User: The target is UDP-3-O-[3-hydroxymyristoyl] glucosamine N-acyltransferase from Pasteurellaceae, with this sequence: MQKSYSLQELANQIGATLRGNADTVVANIAPLDKAQAHQLTFISNVKFRPLLKESQAGVLVVSEADVEFCAKESNLLIVKDPYVAYAILAQYMDSTPKAAKGIAPSAVISDGVSLGENVSIGANSVIEEGAILGDNVIIGANCFVGKTQKLLPVRNFGRM
The binder is an 80-residue minibinder that starts as: GSEYEVDIEALKEFAENNARHRGMEPDIEVPEDLKGNPIIIAKDKKEREDGERVLFVHAKMEDGRLEINPFGEVFPSLSQ

The two are predicted to dock like this:
């Protein structure tokens, strides 16, 4: 069963101003010129503004300047930068299974790598010599961690 | 314990290395308005006929784990 996301839920993820029906649901993302009622889309280039009026998308991620080009009945997530918002939502709505627990068989781990507890490394990733991955770090697929690079959670000392 | 933050400079290095490994000449951006989920944007400075190539690096703390997920995108022009 495909997961669905409400506009309110998505607005919260990207800090958007919501216009339209907050309970409308979408399941995934599609290109601006092809998106249908169950899909979210976005605009990143002003030359595509003519496509906004006739869009069939369930929700459009737009900047404030794009709003006047949208149909009155369109559901909008209004953000400062639709390009950034797209990146966040694409990651949030990604249904691709996360890296399996542990290290994928296809990952390449060089000599001298330090791995903390509970580390996951996705398929085809390369961890170069001397790199340090801290406890509870998940590296996705097709990543490159360079020589001696350190990927650690940093403690927030300002929270006491 | 205390809440953890992601080391933004480490993420920028990771993003640059990953972009270069993919053959890009990255121009790194760090957006100001992130809601607790840092994102690094590495835009390829190389000219492409099919549009702009970008590598996104998203890092978040979820269930006590630091998840780092890069993904790439090409934004083609409709008017090509």
Structures and outcomes alike are computed predictions, and no experiment backs them. The first step makes three mutations: Y4->Q in an N-terminal loop, V54->P in strand 3 and E67->Q in strand 4. What do they do?

Advisor: In the starting binder, Y4 lies against target P153 and R155, V54 against Y83, and E67 against K98 and I138. Predicted binding is essentially unchanged, so the start remains the best design so far. Q4 keeps only P153, P54 still meets Y83, and Q67 keeps I138 but leaves K98. Most of the nonpolar contact survives, which may be why little changes.

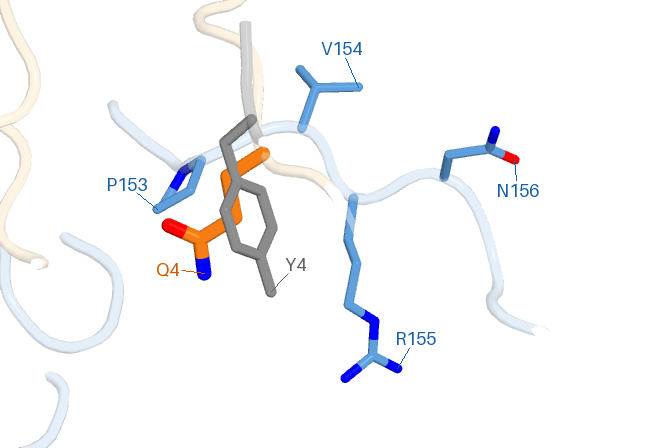
Y4->Q in close-up, with the old side chain gray, the new one orange and target residues P153, V154, R155 and N156 blue. Only one of the repeated predictions is pictured each time, with dashes for its possible hydrogen bonds; the description keeps to bonds found in a majority of the models.

User: From that same design, the next step combines K35->M in a loop, I39->E in strand 2 and K60->M in strand 3. What happens?

Advisor: Before the change, K35 only grazes target Q13, I39 rests on A87, and K60 has no lasting contact. The triple mutant is a poorer predicted binder, so it is dropped. M35 and M60 touch nothing steadily, while E39 now sits against I88. Placing a negative charge beside nonpolar I88 is a likely cost, though the step doesn't isolate it.

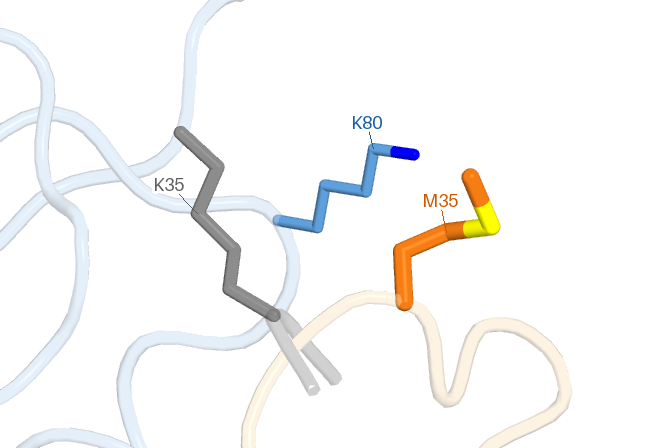
K35->M, with the old binder laid onto the new pose and target residue K80 drawn.

User: Next, F14->M in helix 1 and D33->A in strand 1, again on the starting design?

Advisor: F14 reaches target C143, V145, Q149 and L151; D33 has no steady partner. By the score, this pair is neither superior nor inferior, and the start still leads. M14 gives up V145 but holds the other three, and A33 stays free of the target. Methionine is also large and nonpolar, so it probably replaces much of what phenylalanine offers.

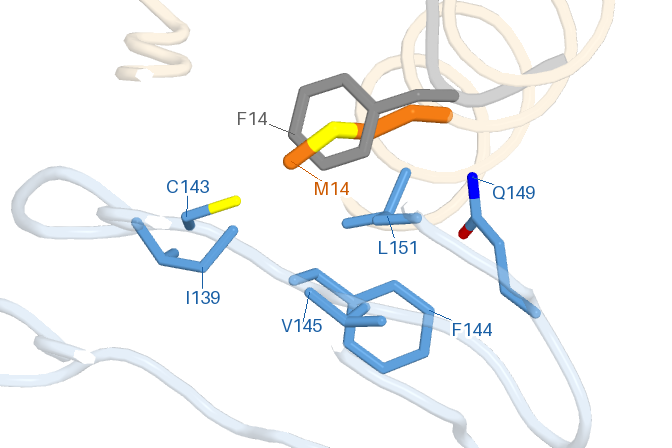
F14->M beside target residues I139, C143, F144, V145, Q149 and L151.

User: What about P70->R plus E73->Q, both in strand 4?

Advisor: P70 touches target C143, and E73 has no steady contact. This step is expected to help, and the double mutant becomes the best design so far. The R70 side chain hydrogen-bonds to the backbone of N142, and Q73 hydrogen-bonds to Y86. These new polar contacts may explain the gain, but the two mutations can't be separated.

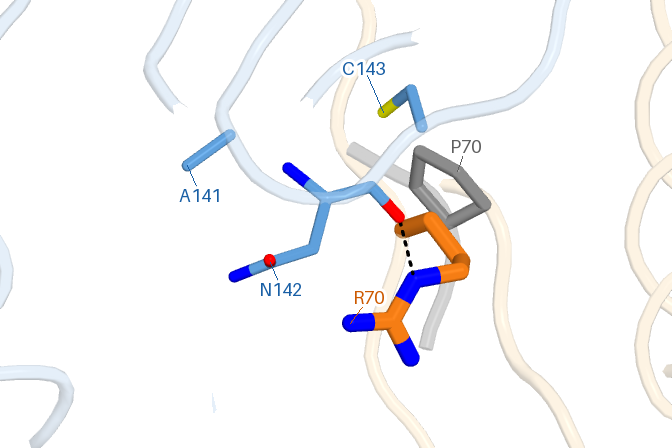
P70->R beside target residues A141, N142 and C143.

User: On that new design, the step is E3->F in the N-terminal loop, H21->N in helix 1 and E67->A in strand 4. How does it fare?

Advisor: E3 pairs backbone to backbone with target N156, H21 lies against F144, and E67 against I138. The combination is predicted to destabilize the complex severely, so it is not kept. The binder shifts in its pose: F3 and A67 have no steady contact, N21 still meets F144, and helix 1 loses its contacts with Q149. The shift probably matters more than any single lost contact, but its cause is unclear.

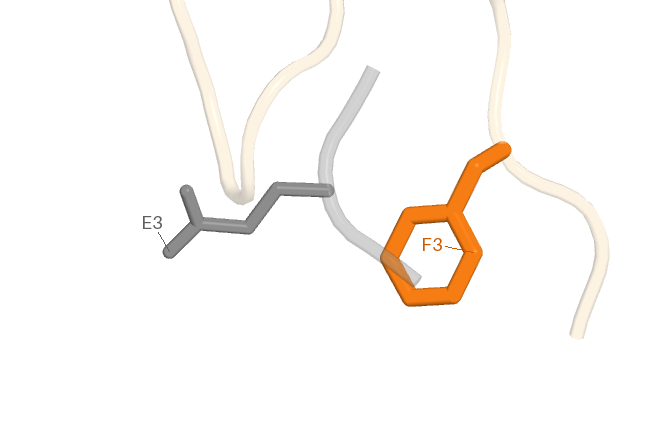
E3->F, with the old binder laid onto the new pose and no target residue close enough to be drawn.

User: Returning to the R70 and Q73 design, what do F56->Y in strand 3, R65->Q in strand 4 and S77->D in a loop do?

Advisor: F56 sits against target Y83, Y86 and A87. R65 hydrogen-bonds to S120 and lies against N136 and I138, while S77 just brushes F48. Predicted binding holds level, and the best design so far stays in place. Y56 loses Y83, Q65 keeps only I138, and D77 settles against F48. Y56 is still aromatic and Q65 still polar, which may soften the losses.

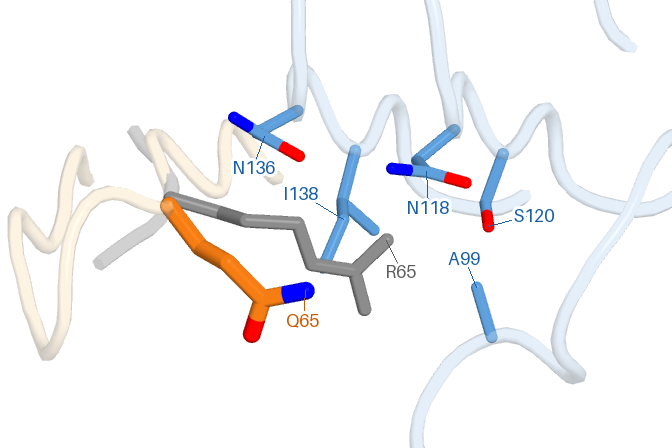
R65->Q beside target residues A99, N118, S120, N136 and I138.

User: Next comes F14->W in helix 1 with R70->N in strand 4?

Advisor: F14 has its contacts with target C143, V145, Q149 and L151, and R70 its hydrogen bond to the N142 backbone. The pair is far inferior by the score and is discarded. W14 actually gains contacts, including a hydrogen bond to the backbone of F144, whereas N70 only skims N142 and C143. Contact counting therefore doesn't explain the drop; tryptophan's extra bulk may fit poorly.

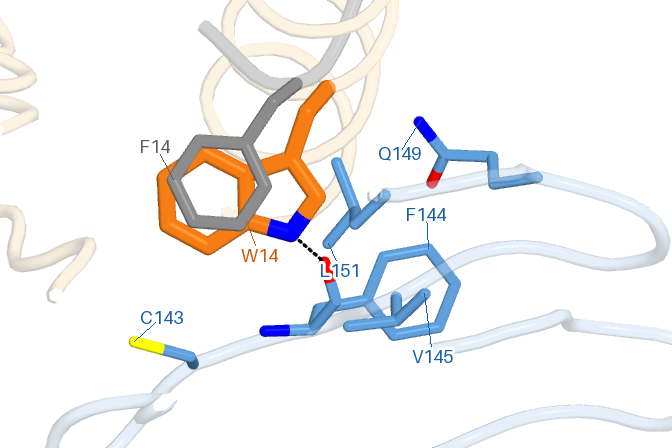
F14->W beside target residues C143, F144, V145, Q149 and L151.

User: And K43->N in strand 2, V54->F in strand 3 and R70->L in strand 4?

Advisor: K43 and V54 both rest on target Y83, and R70 bonds to the N142 backbone. The change is expected neither to help nor to hurt noticeably, so the parent is retained. N43 hydrogen-bonds to Y83, F54 spreads over F42, Y83 and Y86, and L70 swaps its hydrogen bond for contact with C143. Gains and losses may simply cancel.

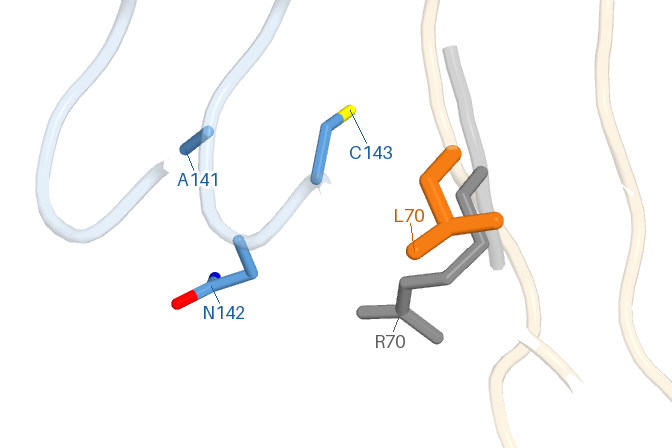
R70->L beside target residues A141, N142 and C143.

User: The next step stays in helix 1, with E13->Q and N18->D. What then?

Advisor: E13 lies against target Q149, while the N18 side chain hydrogen-bonds to the backbone of F144 and also rests on that residue. Predicted binding is about the same, and nothing is carried forward. Q13 only brushes Q149, but D18 keeps both contacts with F144. Each replacement is close in size to the original and still polar, which plausibly accounts for the small effect.

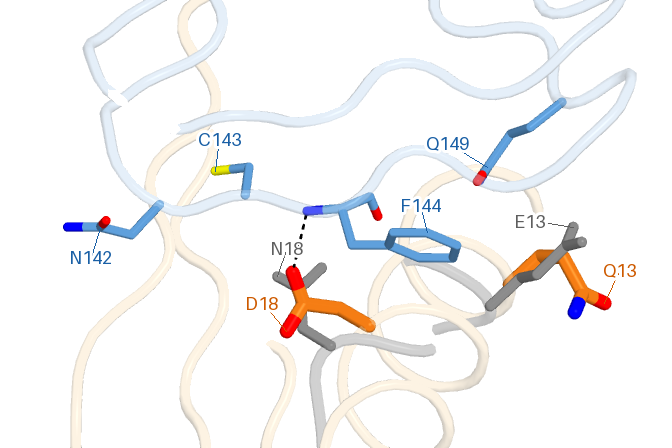
N18->D and E13->Q beside target residues N142, C143, F144 and Q149.

User: Still from the R70 and Q73 design, what do L34->P in a loop, R70->A in strand 4 and L78->P in the C-terminal loop do?

Advisor: L34 has no steady contact, R70 bonds to the N142 backbone, and L78 touches target F48 and L51. Together they make a better predicted binder, which becomes the best design so far. P34 now rests on V84, P78 keeps F48 and L51, and A70 merely grazes A141 and C143. The added nonpolar contact at V84 may help, though no mutation is isolated. The R70 hydrogen bond is evidently dispensable in this combination.

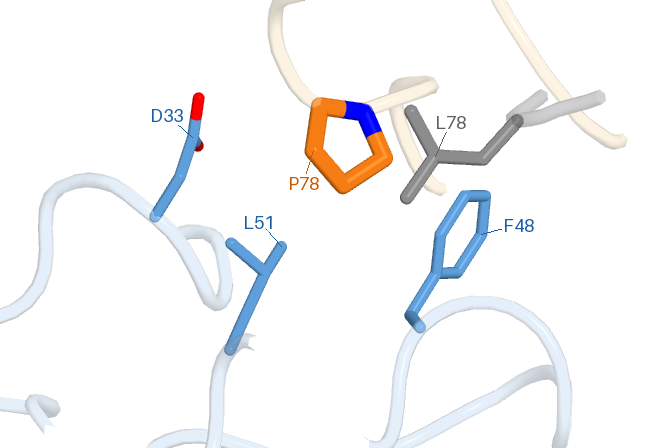
L78->P, with the old binder laid onto the new pose and target residues D33, F48 and L51 drawn.

User: On this new design, try E62->R in strand 3 with F71->V and P76->L in strand 4. What is predicted?

Advisor: E62 forms a salt bridge with target K98, F71 covers A87 and Q91, and P76 meets P31. The trio is expected to hurt, so the parent stays. R62 sits against K98 with the same positive charge, V71 only skims Q91 and D94, and L76 keeps P31. Losing the salt bridge and the aromatic surface at 71 are both plausible causes.

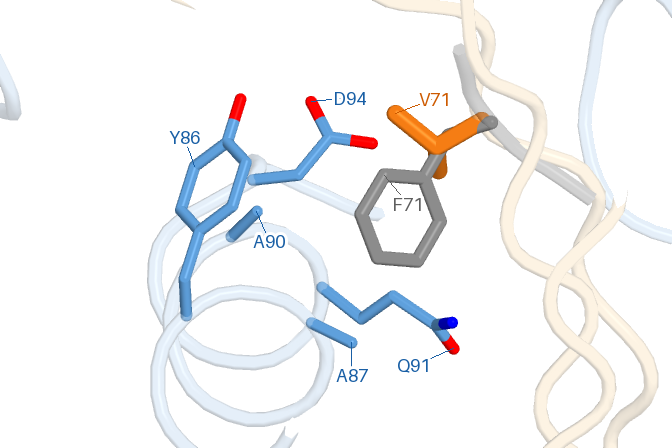
F71->V beside target residues Y86, A87, A90, Q91 and D94.

User: Next, V6->Y in the N-terminal loop and L66->W in strand 4?

Advisor: V6 touches nothing steadily. L66 pairs through its backbone with target N136 and I138, and its side chain meets P153. The score hardly moves, and the best design so far is unchanged. Y6 just reaches V154, while W66 keeps the backbone pairing and adds L151 and L152. The contacts don't show why this wider coverage brings no gain.

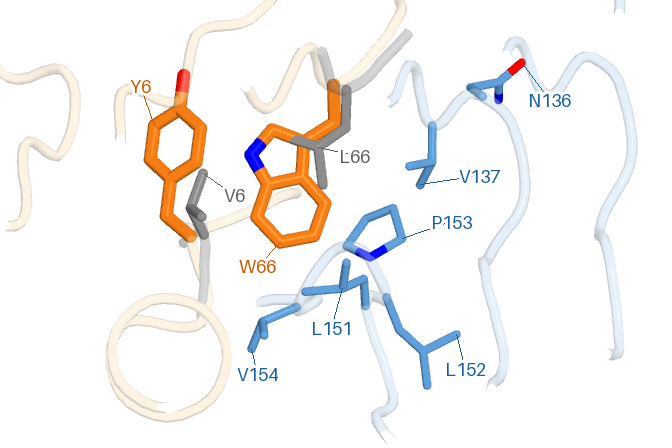
L66->W and V6->Y beside target residues N136, V137, L151, L152, P153 and V154.

User: What if V6->L is paired with F14->A in helix 1?

Advisor: V6 is idle, and F14 holds target C143, V145, Q149 and L151. Even so, predicted binding is about level, and the pair is not adopted. L6 remains idle and A14 only skims Q149 and L151, but D7, D33 and P34 pick up nonpolar target residues elsewhere. Those contacts may offset the loss of the large aromatic ring.

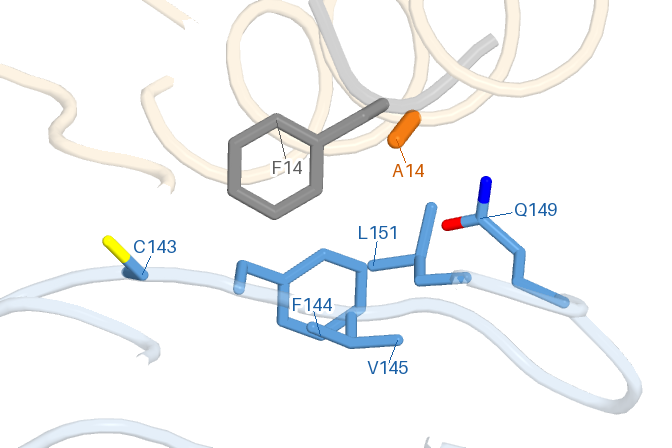
F14->A beside target residues C143, F144, V145, Q149 and L151.

User: Now E52->V in strand 3, with F71->T and F75->I in strand 4?

Advisor: E52 hydrogen-bonds to target Y83, F71 covers A87 and Q91, and F75 meets Y83 and Y86. The result is inferior by the score, so it is set aside. V52 only brushes Y83 and T71 only Q91, although I75 adds F42 to its two tyrosines. The lost hydrogen bond and the smaller side chain at 71 are likely contributors.

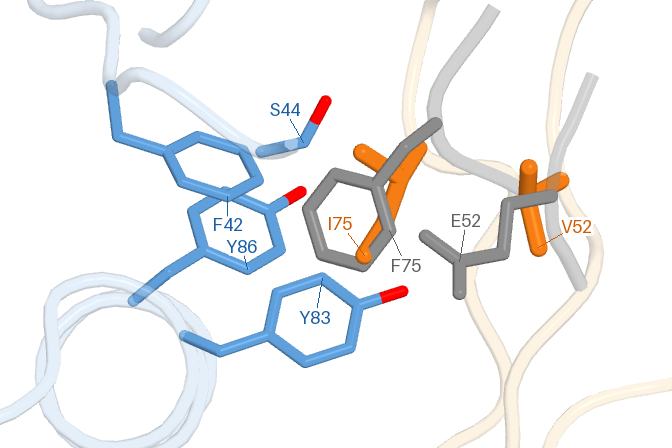
F75->I and E52->V beside target residues F42, S44, Y83 and Y86.

User: From the same parent, H21->W in helix 1 and P31->S in strand 1?

Advisor: H21 rests on target F144, and P31 on V84. The pair is predicted to stabilize the complex and becomes the best design so far. W21 reaches V126 and C143 as well as F144, while S31 scarcely meets V84. The broad aromatic side chain at 21 suits these nonpolar neighbors and is the likelier source of the gain, though the step doesn't prove it.

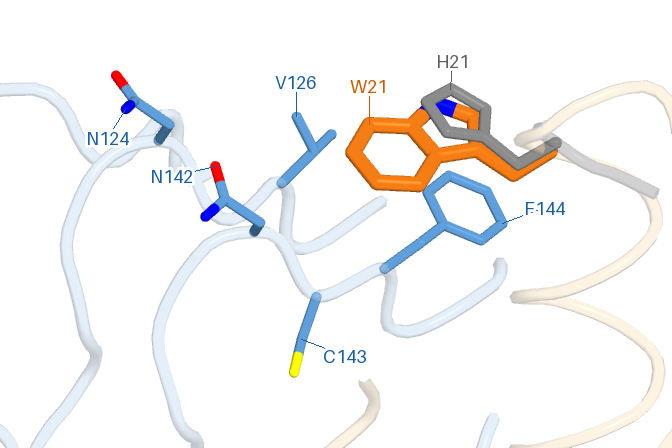
H21->W beside target residues N124, V126, N142, C143 and F144.

User: Building on W21 and S31, what do F14->V, R65->Y and F71->Y do?

Advisor: F14 has its usual four contacts. R65 hydrogen-bonds to target S120 and the N118 backbone and lies against N136 and I138, while F71 covers A87 and Q91. This is a much poorer predicted binder, and it is rejected. V14 keeps only L151, and Y65 loses both hydrogen bonds. Y71 gains hydrogen bonds to Q91 and the A87 backbone, but they don't rescue the design. Losing the charged side chain at 65 may weigh heavily.

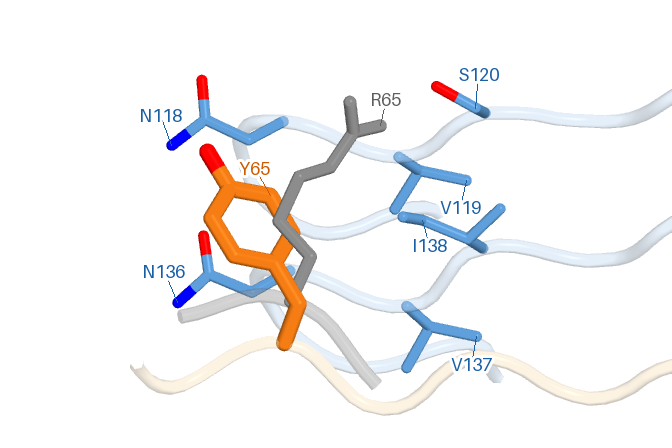
R65->Y beside target residues N118, V119, S120, N136, V137 and I138.

User: And E62->K in strand 3 with L66->A in strand 4?

Advisor: E62 has no steady contact in this parent, while L66 has its backbone pairing with target N136 and I138 and touches P153. Predicted binding is reduced, so the parent is kept. A66 retains all of those contacts, but K62 lies near K98, and two positive charges repel. That repulsion, or the smaller side chain at 66, could be responsible.

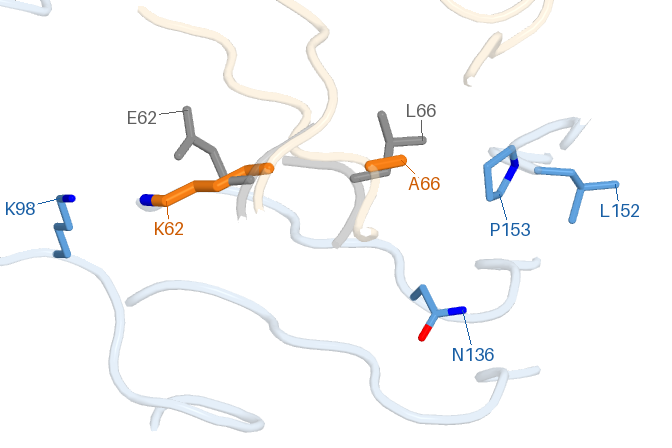
L66->A and E62->K beside target residues K98, N136, L152 and P153.

User: Then F14->L and W21->R in helix 1, with A70->P in strand 4?

Advisor: F14 holds target C143, V145, Q149 and L151; W21 covers V126, C143 and F144; A70 skims A141, N142 and C143. The trio is expected to hurt and is not carried forward. L14 loses L151, R21 keeps only F144, and P70 rests on C143. Trading a broad aromatic for a charged side chain among nonpolar neighbors is a plausible cause.

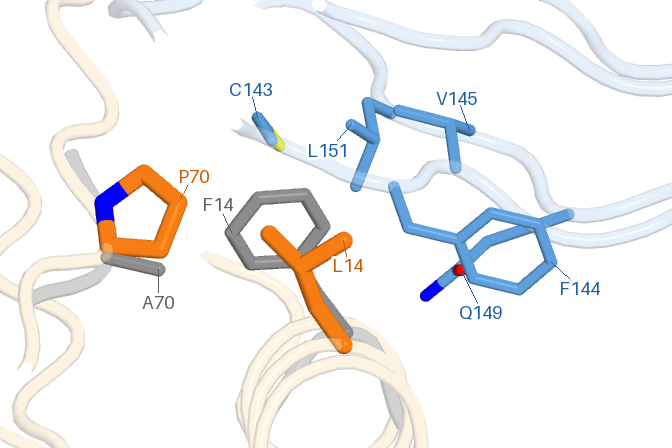
F14->L and A70->P beside target residues C143, F144, V145, Q149 and L151.

User: Which design ends up best overall?

Advisor: The one from the H21->W + P31->S step. It differs from the start by H21->W, P31->S, L34->P, P70->A, E73->Q and L78->P, and is far superior by the score. Its sequence is: GSEYEVDIEALKEFAENNARWRGMEPDIEVSEDPKGNPIIIAKDKKEREDGERVLFVHAKMEDGRLEINAFGQVFPSPSQ

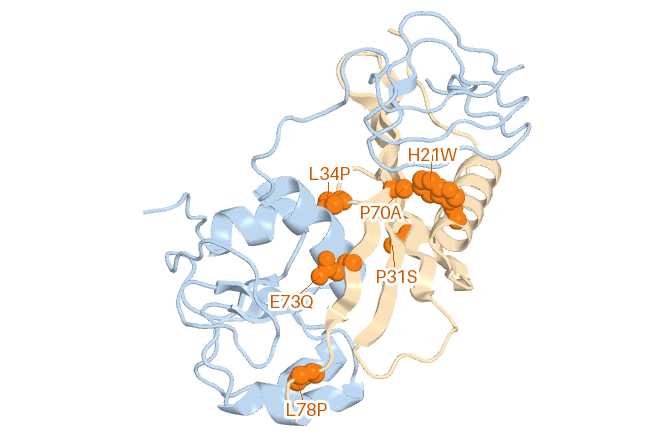
The whole final complex, with the target pale blue, the binder pale orange and the side chains that differ from the start as orange spheres.

User: So what does this target want from a binder?

Advisor: Every step joins several mutations, so these are leanings in the predictions, not proofs. At target V126, C143 and F144, they favor a broad aromatic at binder position 21. Nearby, position 14 is less clear: methionine and alanine cost little, while tryptophan, valine and leucine appear only in losing combinations. Around Y83, Y86, A87 and Q91, the predictions favor keeping F71 and F75, with E52 and Q73 as polar partners for the tyrosines, and avoiding a charge at 39. Prolines at 34 and 78 suit the nonpolar patches near I14, I88, F48 and L51.

Along the strand edge at N136 and I138, the backbone pairing of L66 and I68 runs through the final design. A polar side chain at 65 is favored, as arginine or perhaps glutamine, but not tyrosine. Position 70 tolerates arginine, leucine or alanine. Near K98, avoid positive charge at 62.